User: How can a small helical binder grip a surface that mixes charged helices with a patch of nonpolar and aromatic side chains? The target is an aminotransferase class I/II-fold pyridoxal phosphate-dependent enzyme from Morganellaceae, possibly just one domain of it.

Target sequence: MTGIVREWLEQGEAEKLEQKKRRDAKARQKIVSRIFADLPHIAHPGGYFLWIPLPENVRCDAVISRLRAANIAVSPAESYAVTRDIPQAIRVAVSTLPYDDLESALMTVRDTIFYLMDL

Starting minibinder, 91 residues: NPHLARFEKISAKYDKLVDDVDFDDLDDTAKFLKDLDKLIDETDKALDDLENVENFTEEDRALLKAASAVYDEYIEAYHLKSLQYKFAANS

Co-folded model of the target and the binder:
Amino acid sequence: MTGIVREWLEQGEAEKLEQKKRRDAKARQKIVSRIFADLPHIAHPGGYFLWIPLPENVRCDAVISRLRAANIAVSPAESYAVTRDIPQAIRVAVSTLPYDDLESALMTVRDTIFYLMDL
Amino acid sequence: NPHLARFEKISAKYDKLVDDVDFDDLDDTAKFLKDLDKLIDETDKALDDLENVENFTEEDRALLKAASAVYDEYIEAYHLKSLQYKFAANS
């Protein structure tokens, strides 16, 4: 580690970490946009998550179960209450993995949904 | 503090958007989402400007923390209402 890196960490890391967070979110959302180009999804460039409305023939619990077996944890969106309808959707956090691992995990999510759509 | 005043104006815009919208109206919801997206962008720019001040103070740090939390809240609102809009538009 160089003295320049140490100096930067000591002199203002809190505000630089906040700026890096928003830039990192935008970079991760570009990966999301590319991987999910052909699948409807709800994301914002500044967000650290992705919502995927599921087709009518795809059950949220089936998606979650298959992804959990692949060591990918996603959440049902039902807990965020659409009181008029109870839509099937999942929420995916995109904040923690290295970019290559994120890309691989997102491709698995996409491919799982496509597979279940075609059953 | 000019940064605080800027975030207070943003907050007032958000409150008005929420007060004026009828979420049972699809066109109104779409307009809300478009306006909220613009407000999120405005908040992002305000956060960038605060982060780049010279002689960053503890008051600036407290404001940055609070405004960053509000930014995250706006994004969460955008996602929740976008999900509701997509399902309502497809029904």

Expert: It starts out using its second and third helices, meeting the target's charged residues around Arg22 and the less polar surface around Ile42 and Trp51. All structures and outcomes here are computed, with no experiment behind them.

User: How does replacing binder serine 82 with phenylalanine change binding?

Expert: The variant is predicted to bind more weakly than the starting design. Ser82, in the third helix, rests against the target's Ile42. With phenylalanine the binder has no reliable placement, perhaps because the ring needs too much room.

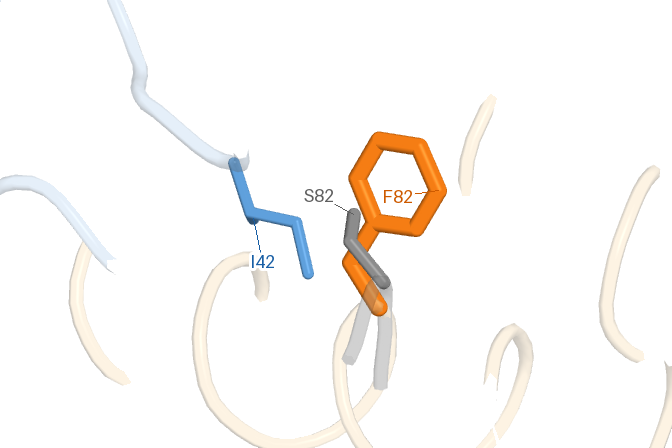
Serine 82 to phenylalanine beside Ile42, with the old side chain gray, the new one orange and target residues blue. These views use one predicted model apiece and draw its polar contacts as dashes; some don't hold up in repeat predictions, and the text doesn't count them.

User: Does changing aspartate 37 to alanine, glutamate 51 to glutamine and glutamate 76 to glycine damage binding?

Expert: It does; predicted binding suffers, and the pose becomes uncertain. Asp37 had a hydrogen bond to the target's His44, while Glu51 and Glu76 had salt bridges to its Arg22 and Arg91. All three carboxylates go together, so none can be singled out.

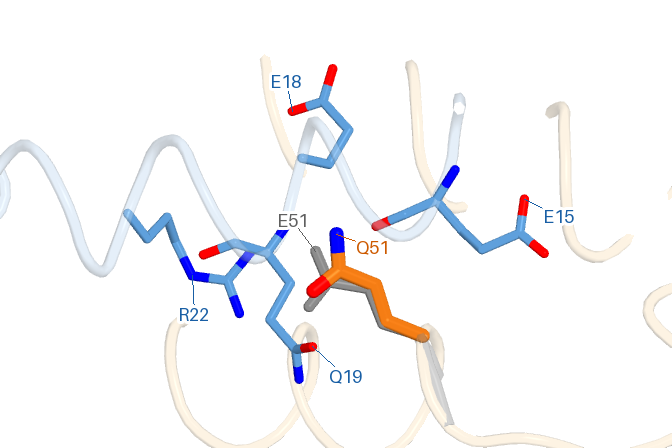
Glutamate 51 to glutamine, overlaid on the earlier pose near target Glu15, Glu18, Gln19 and Arg22.

User: Is binding increased, decreased or unchanged with isoleucine 40 to asparagine, aspartate 44 to leucine and glutamate 51 to aspartate?

Expert: Decreased, in the prediction, with no dependable pose. These second-helix replacements may jointly disturb Ile40's packing on the target's His44, Asp44's salt bridges to Arg22 and Lys26, and Glu51's reach to Arg22.

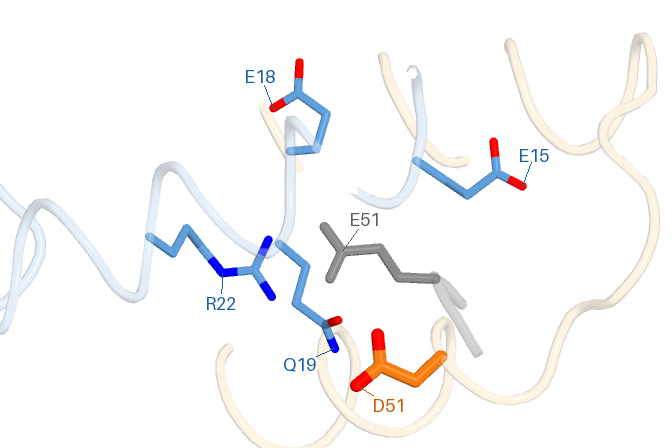
Glutamate 51 to aspartate, overlaid on the earlier pose near target Glu18, Gln19 and Arg22.

User: How does the variant with asparagine 52 to aspartate and leucine 64 to histidine compare?

Expert: It is predicted to bind more tightly and becomes the best design so far. Asn52 only grazes the target's Gln19, and aspartate has no lasting contact. His64 lies against the target's Glu15 and Glu18, as leucine did. Binder Glu51 gains a hydrogen bond to Gln19, but other contacts disappear, including Glu76's salt bridge, so the gain has no clear explanation.

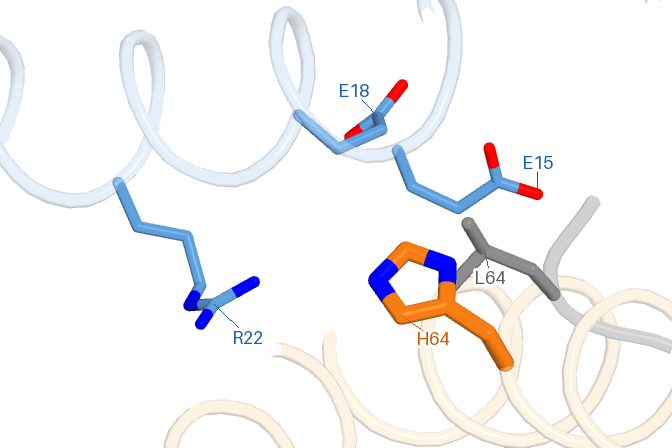
Leucine 64 to histidine beside target Glu15, Glu18 and Arg22.

User: Does histidine 79 to aspartate hurt binding?

Expert: It doesn't; modelled binding improves, and the replacement is kept. His79, in the third helix, lies against the target's Ile42, His44 and Phe49. Asp79 touches Ile42 and Trp51 and hydrogen-bonds to the His44 backbone, while binder Ile75 regains contact with Gly47. A compact hydrogen-bond acceptor plausibly suits this exposed loop backbone.

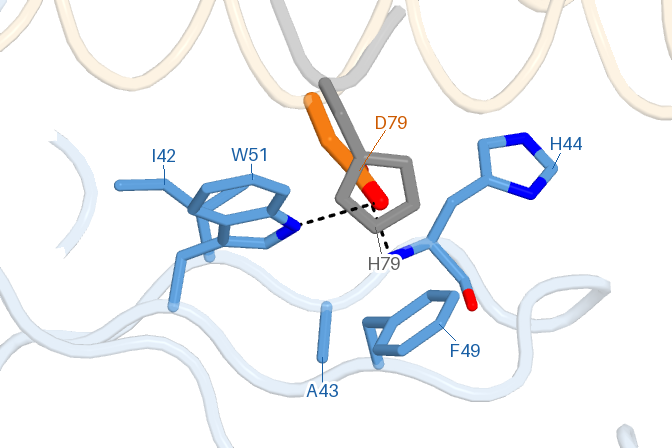
Histidine 79 to aspartate among target Ile42, Ala43, His44, Phe49 and Trp51.

User: What is the effect of aspartate 44 to leucine, leucine 80 to isoleucine and leucine 83 to lysine?

Expert: Predicted binding falls sharply, leaving no trustworthy pose. Leucine cannot form Asp44's salt bridges, isoleucine reshapes the side chain against the target's Trp51, and lysine brings charge where Leu83 meets Ile42 and Trp51. Any of these could contribute.

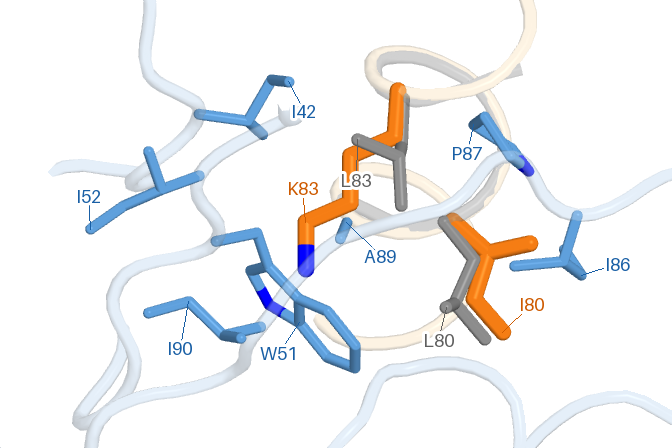
Leucine 83 to lysine and leucine 80 to isoleucine, overlaid on the earlier pose near target Ile42, Trp51 and Ala89.

User: How does the variant returning histidine 64 to leucine bind?

Expert: More tightly than the best design so far, by prediction, so leucine stays. Both residues touch the target's Glu15 and Glu18, and leucine may fit their hydrocarbon stems better, although binder Arg61 loses its salt bridge to Glu15 and Glu51 a hydrogen bond to Gln19. This casts doubt on histidine's part in the earlier gain.

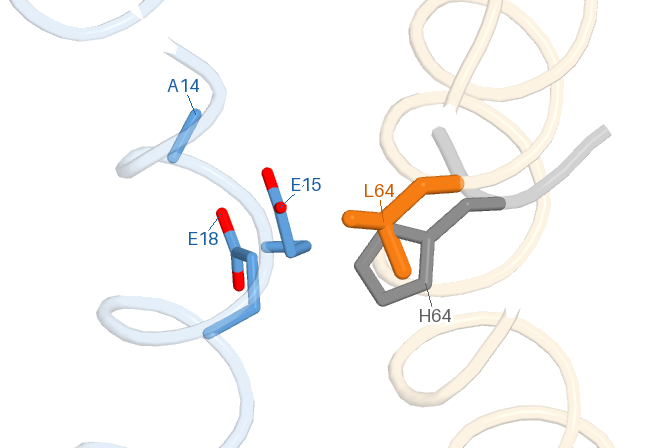
Histidine 64 to leucine beside target Ala14, Glu15 and Glu18.

User: Is leucine 83 to serine harmful?

Expert: It is; predicted binding suffers badly, and the binder's placement becomes unclear. Leu83 nestles among the target's Ile42, Pro53, Pro87 and Ala89. Small, polar serine probably leaves that nonpolar patch unfilled.

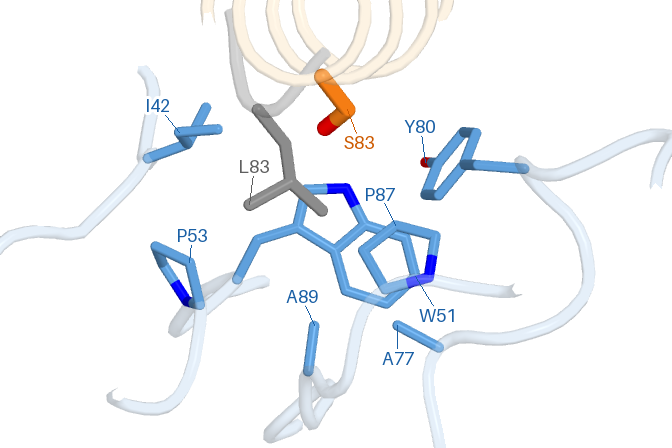
Leucine 83 to serine near target Ile42, Trp51, Pro53, Pro87 and Ala89.

User: Which way does leucine 64 to valine move binding?

Expert: Far down, in the prediction, with no settled pose. Leucine and histidine both reach the target's Glu15 and Glu18. Valine is shorter and branches beside the backbone, so it may miss them and suit the helix less well.

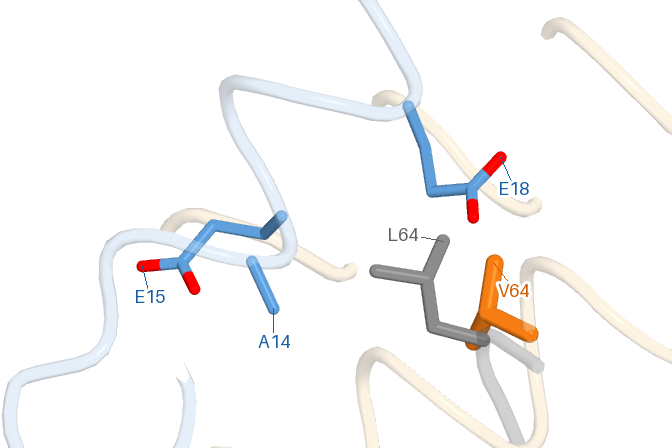
Leucine 64 to valine, overlaid on the earlier pose near target Ala14, Glu15 and Glu18.

User: How does the variant with leucine 47 to aspartate, serine 68 to arginine and leucine 80 to glutamine compare?

Expert: It is predicted to bind much more weakly, and its orientation is unresolved. The leucines that lean on the target's Arg22 and Trp51 turn polar, and a long side chain arrives where Ser68 just brushes Glu18. Their separate effects are unknown.

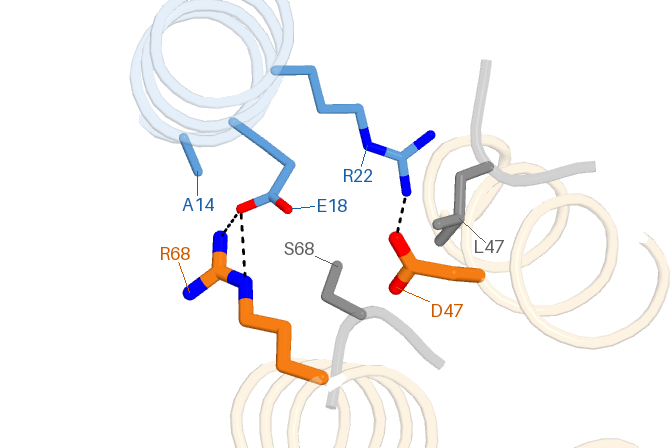
Serine 68 to arginine and leucine 47 to aspartate near target Ala14, Glu18 and Arg22.

User: Do aspartate 44 to glutamine, alanine 77 to phenylalanine and lysine 86 to tyrosine damage binding?

Expert: They don't; computed binding improves, and all three carry forward. Gln44 trades two salt bridges for a hydrogen bond to the target's Lys26, and position 77 makes no consistent contact either way. Tyr86 lies against the target's Pro40 and Pro53, where lysine touched Ile42. Binder Phe87 picks up Ala89, while Leu83 loses Ile42 and Pro87. Aromatic rings pair well with prolines, but tyrosine's own contribution is not isolated.

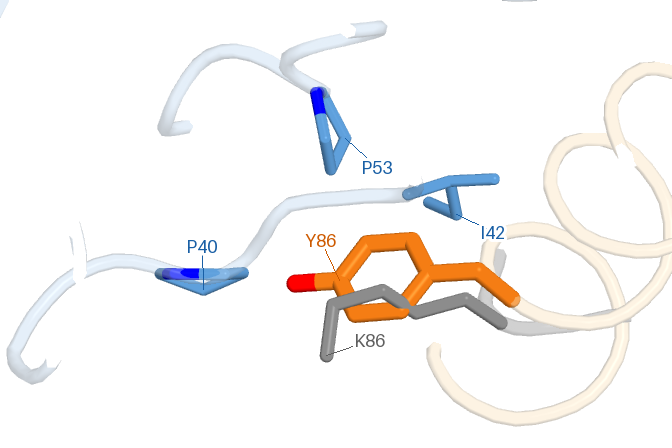
Lysine 86 to tyrosine beside target Pro40, Ile42 and Pro53.

User: Does glutamate 51 to alanine raise binding, lower it or leave it unchanged?

Expert: It lowers predicted binding. Alanine still touches the target's Gln19, but loses the hydrogen bond to that residue's backbone and the salt bridge to Arg22. Those polar links appear to matter.

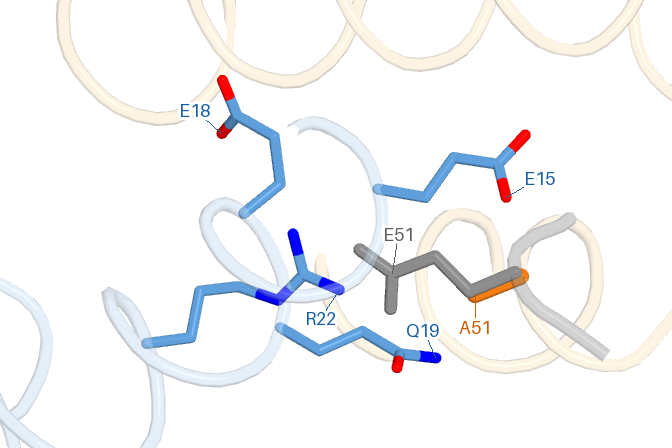
Glutamate 51 to alanine near target Glu18, Gln19 and Arg22.

User: How does the leucine 47 to phenylalanine variant bind?

Expert: Far more weakly than the best design so far, as modelled. Both side chains rest on the target's Arg22. Binder Leu83 regains Ile42, but Gln44 loses Lys26 and Ser68 loses Glu18, suggesting that the larger ring shifts the helices.

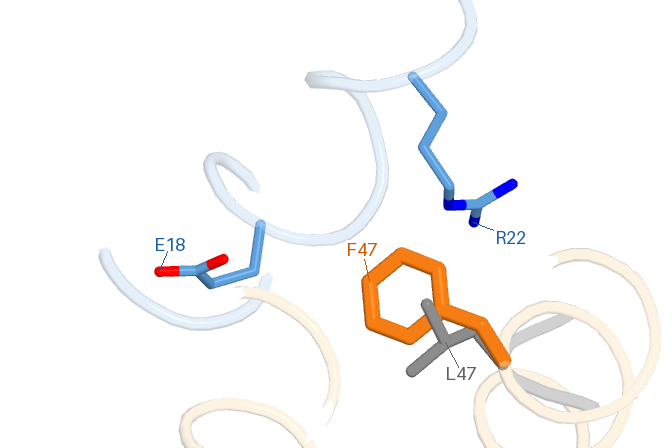
Leucine 47 to phenylalanine beside target Glu18 and Arg22.

User: Do threonine 57 to tyrosine and isoleucine 75 to glutamine weaken binding?

Expert: They do, greatly, in the prediction, and no convincing pose emerges. Thr57, in a loop, only skims the target's Gln11, whereas Ile75 sits against His44 and Gly46. Losing that nonpolar contact is a plausible cause, though tyrosine could also interfere.

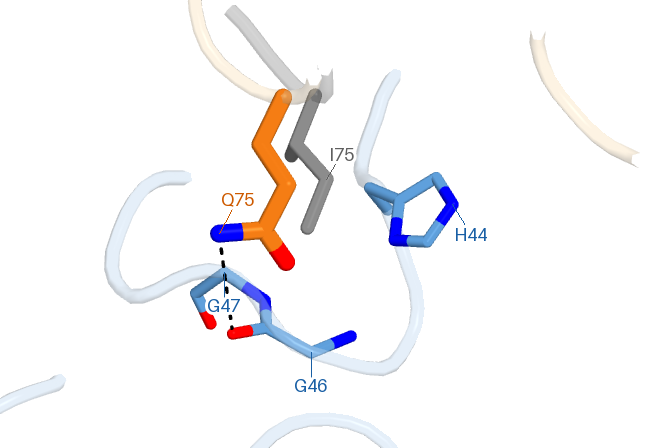
Isoleucine 75 to glutamine near target His44, Gly46 and Gly47.

User: What does serine 68 to arginine do alone?

Expert: Predicted binding drops steeply. Ser68 sits against the target's Glu18. Arginine forms a salt bridge there, but also puts positive charge near the target's Arg22. Binder Leu47 loses Arg22 and Asp72 loses its salt bridge to Lys21, so repulsion and crowding probably outweigh the new pairing.

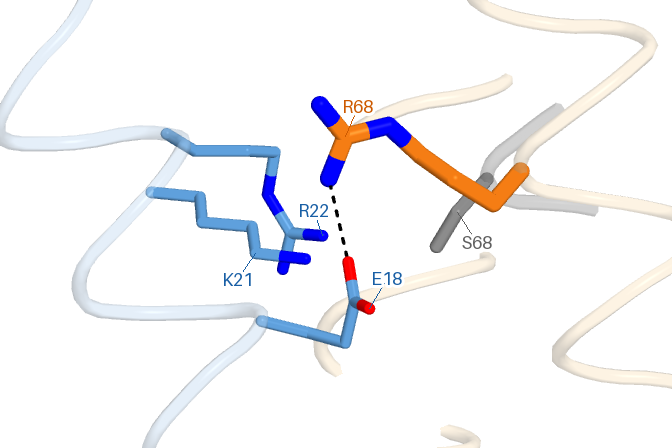
Serine 68 to arginine among target Glu18, Lys21 and Arg22.

User: How does the isoleucine 75 to arginine variant compare?

Expert: It is expected to bind far more weakly, without a well-defined pose. Isoleucine fits against the target's His44 and Gly46. As with glutamine, a flexible polar side chain may fit this loop poorly.

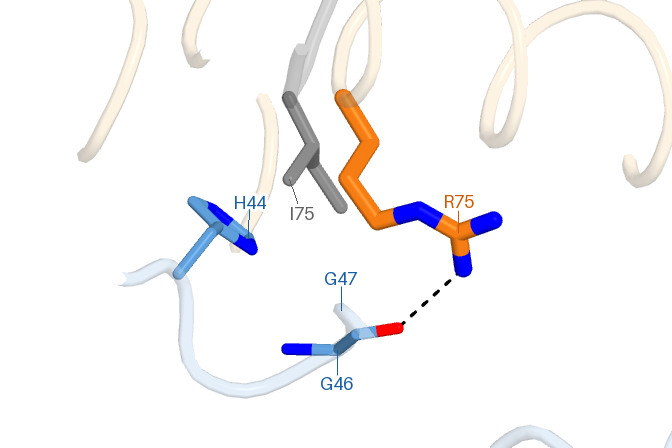
Isoleucine 75 to arginine near target His44, Gly46 and Gly47.

User: Does glutamate 51 to arginine damage binding?

Expert: It does; predicted binding suffers. Arg51 touches the target's Glu15 and Gln19 and pairs with Glu18, giving up Arg22. The target's Arg22 switches partners, leaving binder Leu47 and Asp48 for Ser68 and Asp72, and Gln44 loses Lys26. The new arrangement apparently fails to make up for the old.

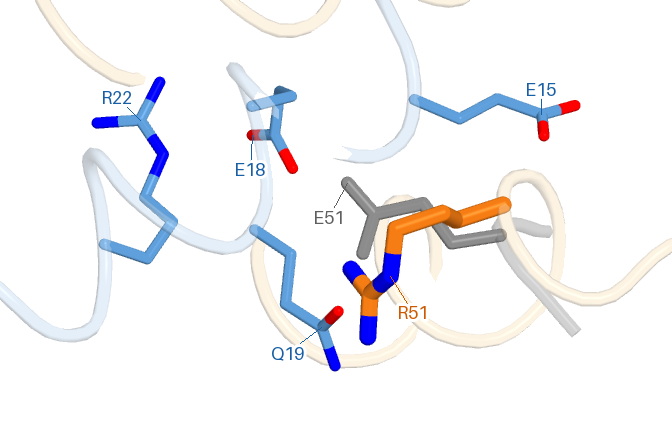
Glutamate 51 to arginine near target Glu15, Glu18, Gln19 and Arg22.

User: Which design comes out best, and what does this target want?

Expert: The best carries aspartate 44 to glutamine, asparagine 52 to aspartate, alanine 77 to phenylalanine, histidine 79 to aspartate and lysine 86 to tyrosine. It is predicted to bind far better than the start, with a confidently modelled interface.

Final sequence: NPHLARFEKISAKYDKLVDDVDFDDLDDTAKFLKDLDKLIDETQKALDDLEDVENFTEEDRALLKAASAVYDEYIEFYDLKSLQYYFAANS

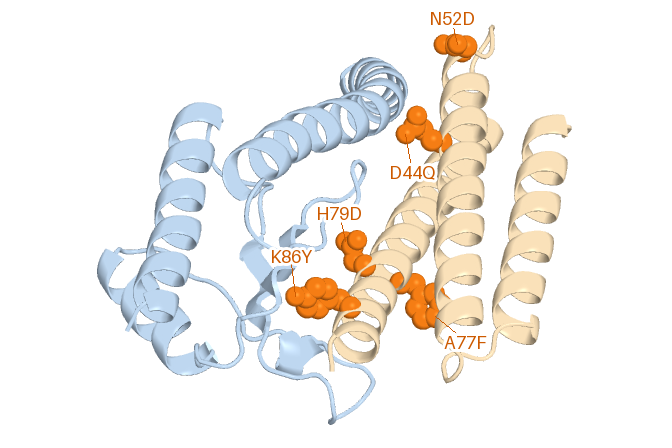
The final complex, with the target pale blue, the binder pale orange and side chains that differ from the start as orange spheres.

Along the target's charged helices, the predictions favor binder Glu51 pairing with Arg22, Leu47 resting on that arginine, Leu64 against Glu15 and Glu18, and a small residue at 68. At the target's His44 loop, they favor nonpolar Ile75 and Asp79's hydrogen bond to the backbone. On the proline-rich patch, they favor Leu83, flanked in the best design by Tyr86 and Phe87, whose individual contributions remain uncertain.

The predictions argue against phenylalanine at binder positions 47 or 82, valine at 64, polar residues at 75 or 83, and removing the negative charge at 51. Arginine at 51 or 68 is also disfavored: each gains a salt bridge to the target's Glu18 but disturbs the contacts around Arg22.